User: The target is a DUF552 domain-containing protein from a Candidatus Bathyarchaeota archaeon, possibly just one domain of it: MNEVESKRILSKLQRKYPKKDGWAIQPREGKDKKKPDYLVERRNEANALERVVVDARPLKRITDKDVTRLNTFARNMAGGRSRILGKVFAVPNGVNAEELPKGIIVLFYEPDAPIVETPQIEAVAV

The starting design is a 78-residue minibinder: QELEYFDEENLSPEEFELVDFLLDLEDEIEEMIEAAGLEPTDETIEEYIELMPEENRRNLRQMRRNMRRRRLARRAAQ

The predicted pose of the binder on its target:
């Protein structure tokens, strides 16, 4: 995932989980595969953590394996006085999001097109 | 360790580590299938699972069976 796509995903997350409502968005640091690509969290009135786990892999389709992985992220980020309020896939436009479990949200983003130094006439050919 | 039926939102620490390992292993299997010029389908994944050590075969099949069971239960509740 490149920097342009990361900015588009972050923008969509900021819109759904605004800072004015107390949300903080934490991109994953390092290469810990047990952590989601983004962790979104805030504290509620009881001073308990409320968290959203985000998987932002550029999936071509969302499979049962992907759902299981997202649920394990939720399991890993839950505990103590924290709870998971949401589970999110951030995927490119056009990915089929039908028949997902309740409580899973899909955010669609525009994938970045390759920048070519010589203009390409792809709109004429398919 | 042997994987049994599980709820991925209520995993014990041992189950969590095993499921995490099996998800990575299935990713590796899918990469091998794609490197061979094939599509990762239930059939091709099963063929490559057969190449794994016996413990991994049982656990991968159990994980995949559990994923299917949860999908079907989800559809029945909708």
């Amino acid at each position: 995932m490149n920097e342009v796509e990361s900015k588009r995903i972050l923008s969509k997350l900021q819109r759904k989980y605004p800072k004015k409502d107390g949300w903080a968005i934490q991109p994953r640091e390092g290469k810990d595969k047990k952590k989601p690509d983004y962790l979104v969290e805030r504290r509620n009135e009881a001073n308990a953590l409320e968290r959203v786990v985000v998987d932002a892999r550029p999936l071509k389709r969302i499979t049962d394996k992907d759902v299981t992985r997202l649920n394990t992220f939720a399991r890993n980020m839950a505990g103590g006085r924290s709870r998971i309020l949401g589970k999110v896939f951030a995927v490119p436009n056009g990915v089929n999001a039908e028949e997902l479990p309740k409580g899973i949200i899909v955010l669609f983003y525009e994938p970045d097109a390759p920048i070519v130094e010589t203009p390409q006439i792809e709109a004429v050919a398919v | 360790q042997e994987l049994e039926y599980f709820d991925e939102e209520n995993l014990s620490p041992e189950e969590f580590e095993l499921v995490d390992f099996l998800l990575d292993l299935e990713d590796e299997i899918e990469e091998m299938i794609e490197a061979a010029g094939l599509e990762p389908t239930d059939e091709t994944i099963e063929e490559y699972i057969e190449l794994m050590p016996e413990e991994n075969r049982r656990n991968l099949r159990q994980m995949r069976r559990n994923m299917r069971r949860r999908r079907l239960a989800r559809r029945a509740a909708q």

Where do they meet?

Advisor: Mainly along the target's helix from Asp64 to Asn76, which carries the positively charged Lys65, Arg69 and Arg75. Nearby are Lys87 on a strand, and Lys34 and Glu99 to Pro101 in loops. The binder uses its N-terminal loop and its first and third helices. All structures and outcomes here are computed, not measured. Each mutant is compared with the incumbent, the best design so far.

User: The binder's Leu23, in helix 1, packs against the target's Lys65, Thr68 and Arg69. Is Leu23→Tyr a predicted gain, loss or neutral change?

Advisor: A large loss. The mutant has no reliable docked structure. The aromatic ring is probably too bulky for leucine's place against the target helix.

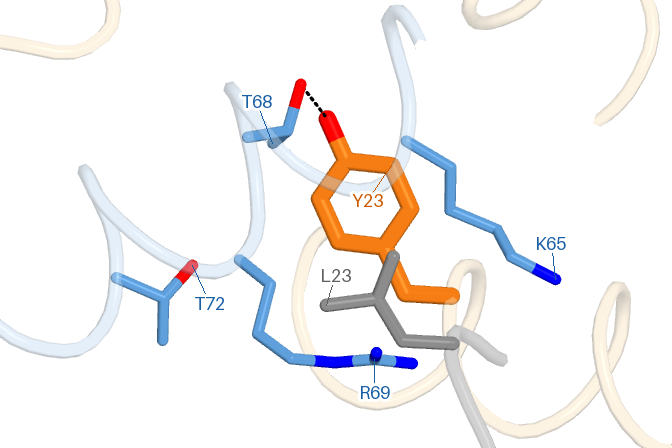
Leu23→Tyr by the target's Lys65, Thr68, Arg69 and Thr72, with the old side chain gray, the new one orange and target residues blue. Throughout, dashed lines are the polar contacts of just the one model drawn; some don't hold up in repeat predictions, and the text doesn't count them.

User: Val19, also in helix 1, only grazes the target's Thr68 and Thr72. Does Val19→Ser make the binder less effective in the prediction?

Advisor: Yes, far less, and its placement becomes uncertain. Such light contact doesn't explain that, though valine's compact, nonpolar shape may help seat the helix.

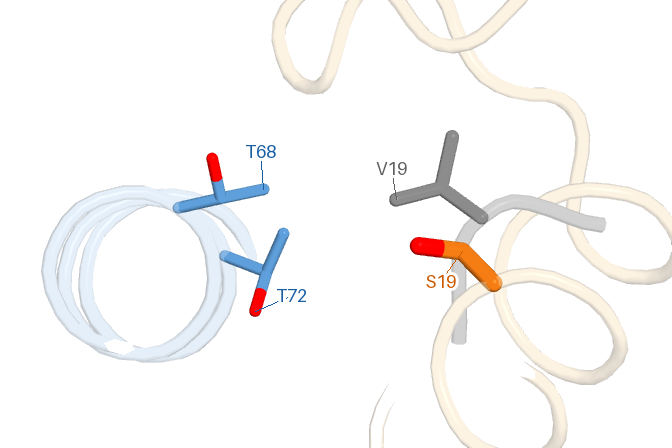
Val19→Ser by the target's Thr68 and Thr72.

User: Arg71, in the binder's third helix, packs on the target's Asp64 and forms a salt bridge with it. Can you tell me whether Arg71→Leu damages the interface?

Advisor: No, binding is predicted to hold. Leucine just brushes Glu99. The binder's Glu9 loses the target's Asn71 and Lys87, and Phe16 loses Lys34, but new hydrogen bonds, from Arg70 to the target's Thr68 and Glu8 to its Arg75, may compensate. The starting design stays.

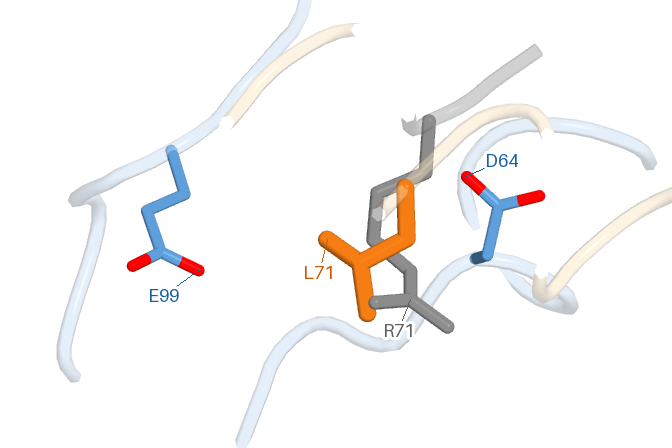
Arg71→Leu by the target's Asp64 and Glu99.

User: Glu8, in the binder's loop, packs against and hydrogen-bonds to the target's Asn71. Is predicted binding worse or better with Glu8→Lys?

Advisor: Much worse, with no trustworthy binding pose. Reversing the charge plausibly brings repulsion from this largely positive face.

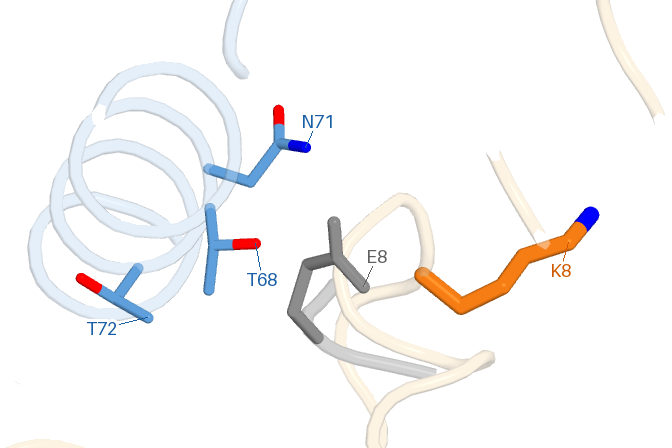
Glu8→Lys overlaid on the incumbent's pose, by the target's Thr68, Asn71 and Thr72.

User: Phe16, in helix 1, rests on the target's Lys34, Thr72, Arg75 and Asn76. How would you label Phe16→Met: gain, loss or neutral?

Advisor: Neutral, as modelled. Methionine retains only Arg75 and Asn76, and Glu9 lets go of Asn71 and Lys87. A new hydrogen bond from Glu8 to the target's Thr68 may offset this. The change isn't kept.

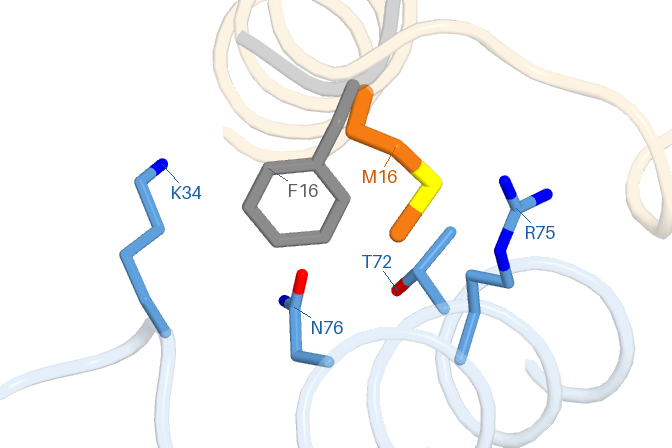
Phe16→Met by the target's Lys34, Thr72, Arg75 and Asn76.

User: Back to Glu8 and its hydrogen bond to the target's Asn71. Is Glu8→Pro expected to make the binder less effective?

Advisor: No, more effective, and this mutant becomes the incumbent. Proline packs on Asn71 without the hydrogen bond, and the binder's Phe6 now reaches the target's Thr68. The ring may stiffen the loop in a useful shape, without adding a positive charge as lysine does.

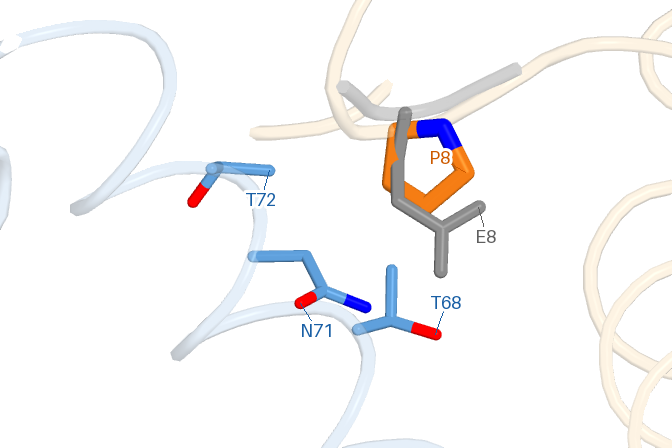
Glu8→Pro by the target's Thr68, Asn71 and Thr72.

User: With Pro8 in place, Phe16 still touches the target's Lys34, Thr72, Arg75 and Asn76. Does Phe16→Met damage this interface?

Advisor: Yes, predicted binding suffers badly. Methionine again keeps only Arg75 and Asn76, and Glu9 again loses its partners, although Pro8 gains a backbone hydrogen bond to Arg75. Proline cannot supply the side-chain hydrogen bond Glu8 makes to Thr68, which may be why the same change is now costly.

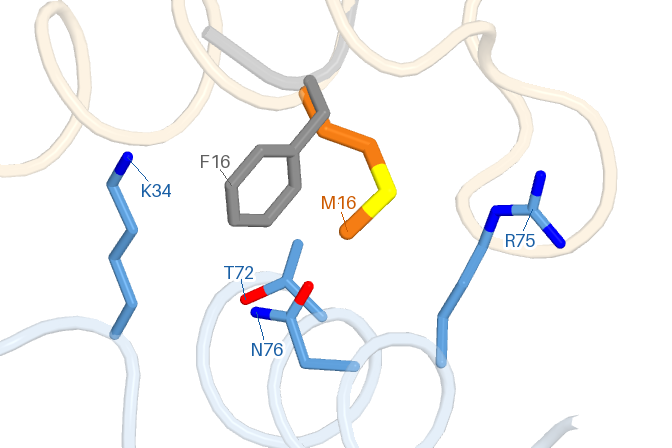
Phe16→Met in the Pro8 design, by the target's Lys34, Thr72, Arg75 and Asn76.

User: Glu9, in the loop, packs on the target's Asn71 and pairs with Lys87. Is computed binding worse or better with Glu9→Asp?

Advisor: Far worse, and the model can't place the binder with confidence. Aspartate keeps the charge but is one carbon shorter, so reach may matter here.

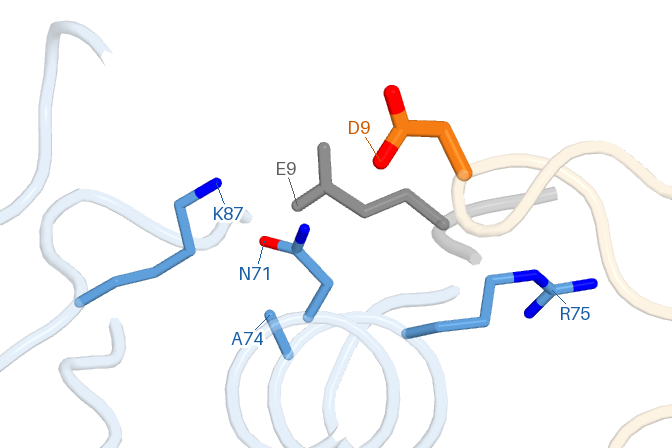
Glu9→Asp by the target's Asn71, Ala74, Arg75 and Lys87.

User: Asp27, in helix 1, forms salt bridges with the target's Arg57, Lys65 and Arg69. Gain, loss or neutral for Asp27→Glu?

Advisor: Neutral in the prediction, so Asp27 stays. Glutamate bridges both arginines and still packs on Lys65, though that salt bridge goes. Several flexible, positive partners can probably accommodate either length of acid.

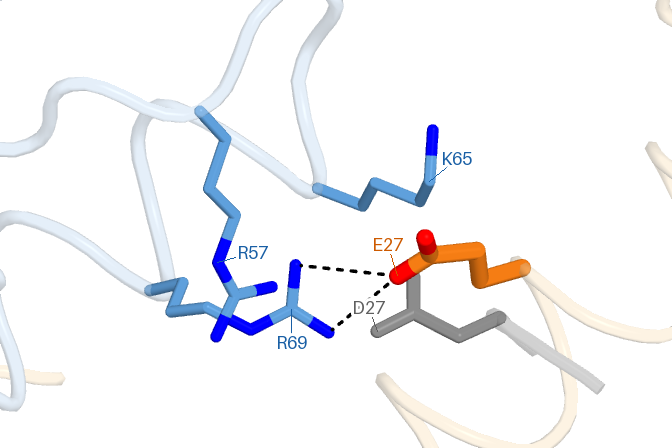
Asp27→Glu by the target's Arg57, Lys65 and Arg69.

User: Val19 has only its light contact with the target's Thr68 and Thr72. Does Val19→Tyr reduce predicted binding?

Advisor: Yes, sharply, and no dependable pose emerges. With serine also faring poorly, this looks like a tight space suited to a small nonpolar side chain.

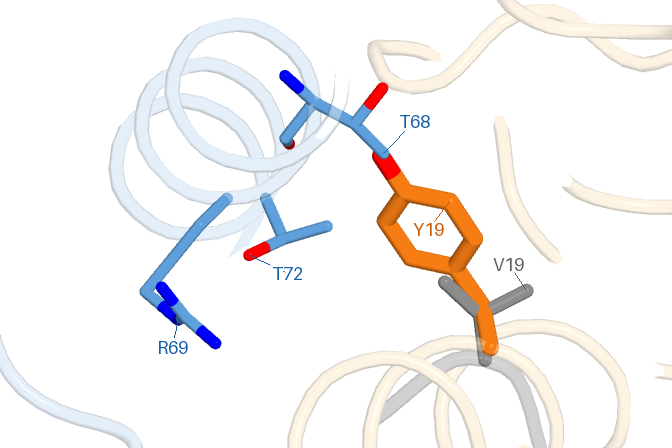
Val19→Tyr overlaid on the incumbent's pose, by the target's Thr68, Arg69 and Thr72.

User: In the incumbent, Leu23 packs on the target's Lys65, Thr68 and Arg69, with a backbone hydrogen bond to Arg69. Does Leu23→Tyr harm the interface in this setting?

Advisor: Yes, binding is expected to suffer greatly, and the docking is again uncertain. A change in the loop presumably makes no extra room here.

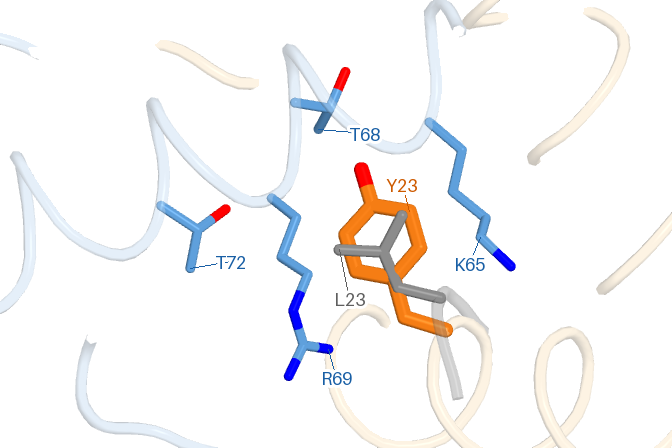
Leu23→Tyr in the Pro8 design, by the target's Lys65, Thr68, Arg69 and Thr72.

User: Met67, in helix 3, lies against the target's Asp64, Lys65 and Thr68. Is modelled binding worse or better with Met67→Arg?

Advisor: Much worse, with no convincing complex. Arginine could in principle pair with Asp64, but its bulk and its charge beside Lys65 likely outweigh that.

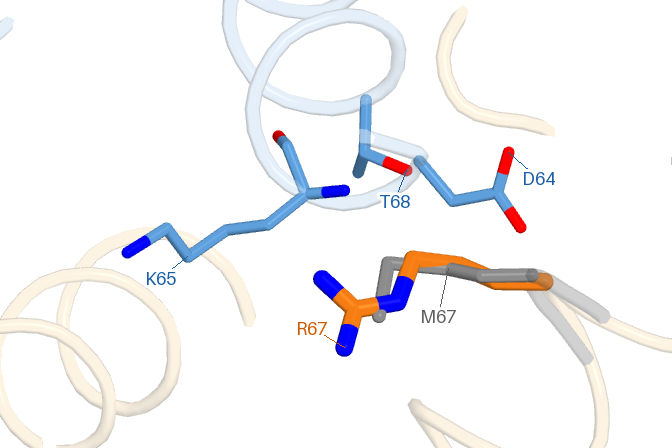
Met67→Arg by the target's Asp64, Lys65 and Thr68.

User: Glu30, in helix 1, makes a salt bridge with the target's Lys65. Is Glu30→Asp a gain, a loss or neutral?

Advisor: Predicted neutral, and the incumbent stands. Aspartate keeps the bridge, probably because lysine can flex to meet it. The binder's Met67 slips off Thr68 at little apparent cost.

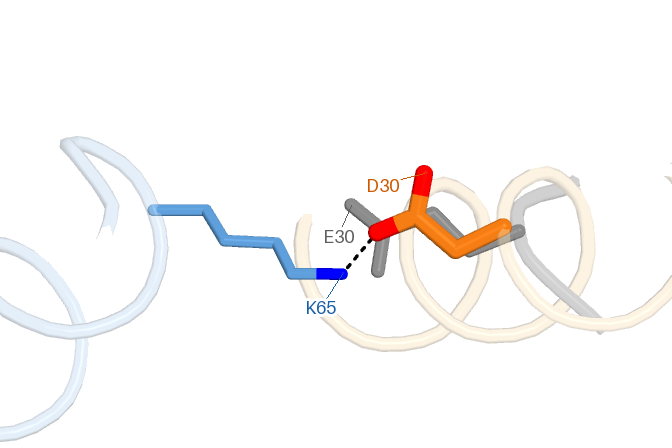
Glu30→Asp by the target's Lys65.

User: Leu11, in the loop, has a backbone hydrogen bond to the target's Arg75. Does Leu11→Asp make for a less effective binder?

Advisor: Yes, far less by prediction, leaving no credible pose. A backbone bond alone doesn't explain this. Leucine's size and nonpolar character may help hold the loop in position.

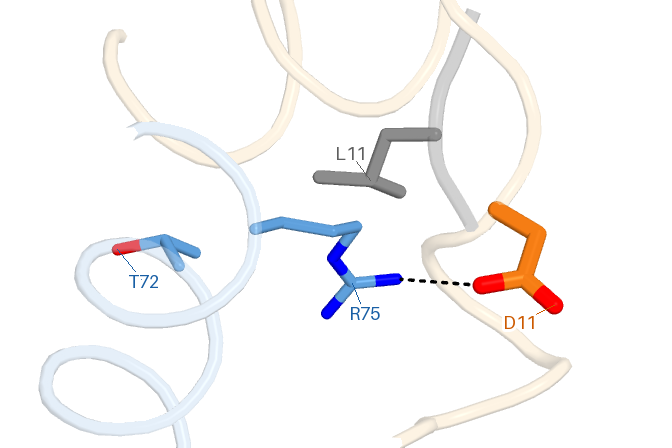
Leu11→Asp by the target's Thr72 and Arg75.

User: Leu23 sits against the target's Lys65, Thr68 and Arg69. Can you say whether Leu23→Glu damages the interface?

Advisor: Yes, computed binding drops steeply and the pose is unresolved. Despite the positive neighbours, leucine probably packs on their hydrocarbon stems, where a partly buried acid would be costly. Together with tyrosine, this suggests both size and polarity matter.

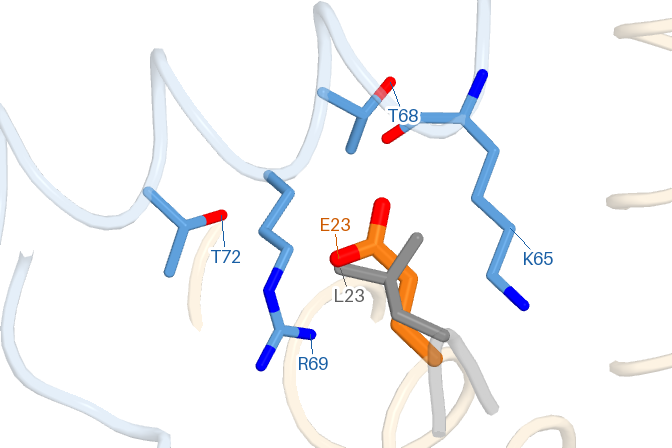
Leu23→Glu by the target's Lys65, Thr68, Arg69 and Thr72.

User: Glu9 contacts the target's Asn71 and Lys87. Is predicted binding worse or better with Glu9→Ser?

Advisor: Worse. Serine loses both partners and only skims Arg75. Pro8 gains a backbone hydrogen bond to Arg75, while Phe16 leaves Lys34. Both shorter residues fall behind, consistent with a need for reach, but the contacts don't show why aspartate fares worse than serine.

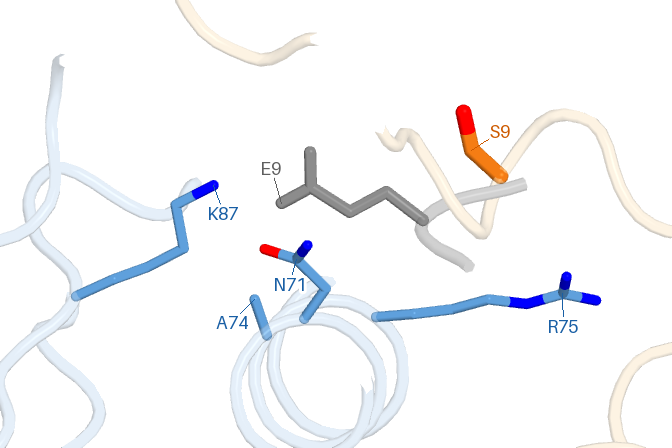
Glu9→Ser by the target's Asn71, Ala74, Arg75 and Lys87.

User: Met67 packs on the target's Asp64, Lys65 and Thr68. What is the label for Met67→Gln: gain, loss or neutral?

Advisor: A large predicted gain, making this the new incumbent. Glutamine keeps the packing on Asp64, gives up Lys65 and hydrogen-bonds to Thr68. It is close to methionine in size and, unlike arginine, uncharged, so its amide likely suits this polar patch.

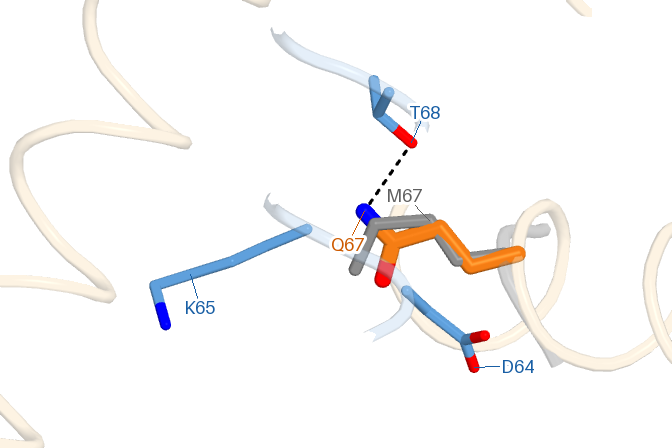
Met67→Gln by the target's Asp64, Lys65 and Thr68.

User: Leu11 still has its backbone hydrogen bond to the target's Arg75. Does Leu11→Trp lower predicted binding?

Advisor: Yes, it does. Tryptophan keeps that bond and adds packing on Thr68, Asn71 and Thr72, while the binder's Asp20 and Asp24 gain salt bridges to the target's Lys34, and Asp24 to Lys33. However, Phe6 loses Thr68, Glu9 loses Asn71 and Phe16 loses Lys34. The large ring appears to displace better-fitting neighbours, so Leu11 stays.

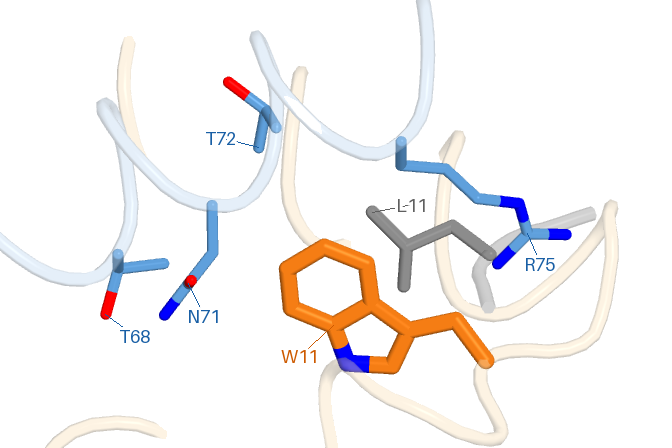
Leu11→Trp by the target's Thr68, Asn71, Thr72 and Arg75.

User: Which design is best overall?

Advisor: Glu8→Pro/Met67→Gln, which has a confidently modelled interface and is predicted to bind far better than the start: QELEYFDPENLSPEEFELVDFLLDLEDEIEEMIEAAGLEPTDETIEEYIELMPEENRRNLRQMRRNQRRRRLARRAAQ

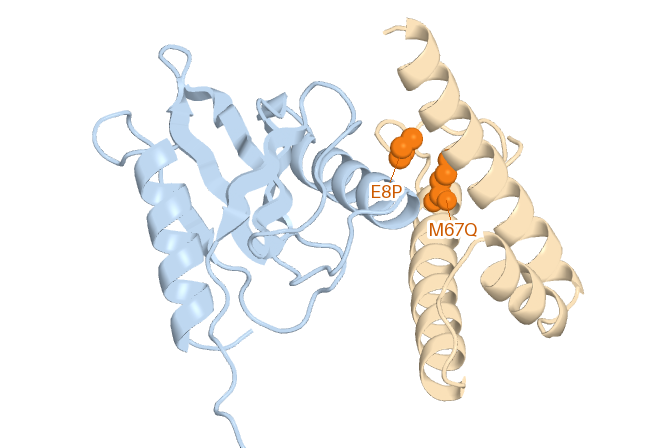
The whole final complex, with the target pale blue, the binder pale orange and the side chains that differ from the start as orange spheres.

User: What does this target want from a binder?

Advisor: The predictions favor a close fit along its helix, with acids to meet its positive charges. In the binder's first helix, that means aromatic Phe16, small nonpolar Val19 and medium nonpolar Leu23. Positions 27 and 30, facing the target's Arg69 and Lys65, accept either aspartate or glutamate.

In the loop, they favor rigid Pro8 against the target's Asn71, full-length Glu9 toward Lys87, and leucine at 11. In helix 3, they favor neutral, polar Gln67 beside the target's Thr68. The binder's Arg71 salt bridge looks dispensable, at least in the starting design.

They argue against positive charge at 8 or 67, bulky rings at 11, 19 or 23, acids at 11 or 23, serine at 19 and shorter side chains at 9. Methionine at 16 is tolerated with Glu8 but not with Pro8, so a change needs rechecking whenever the design around it changes.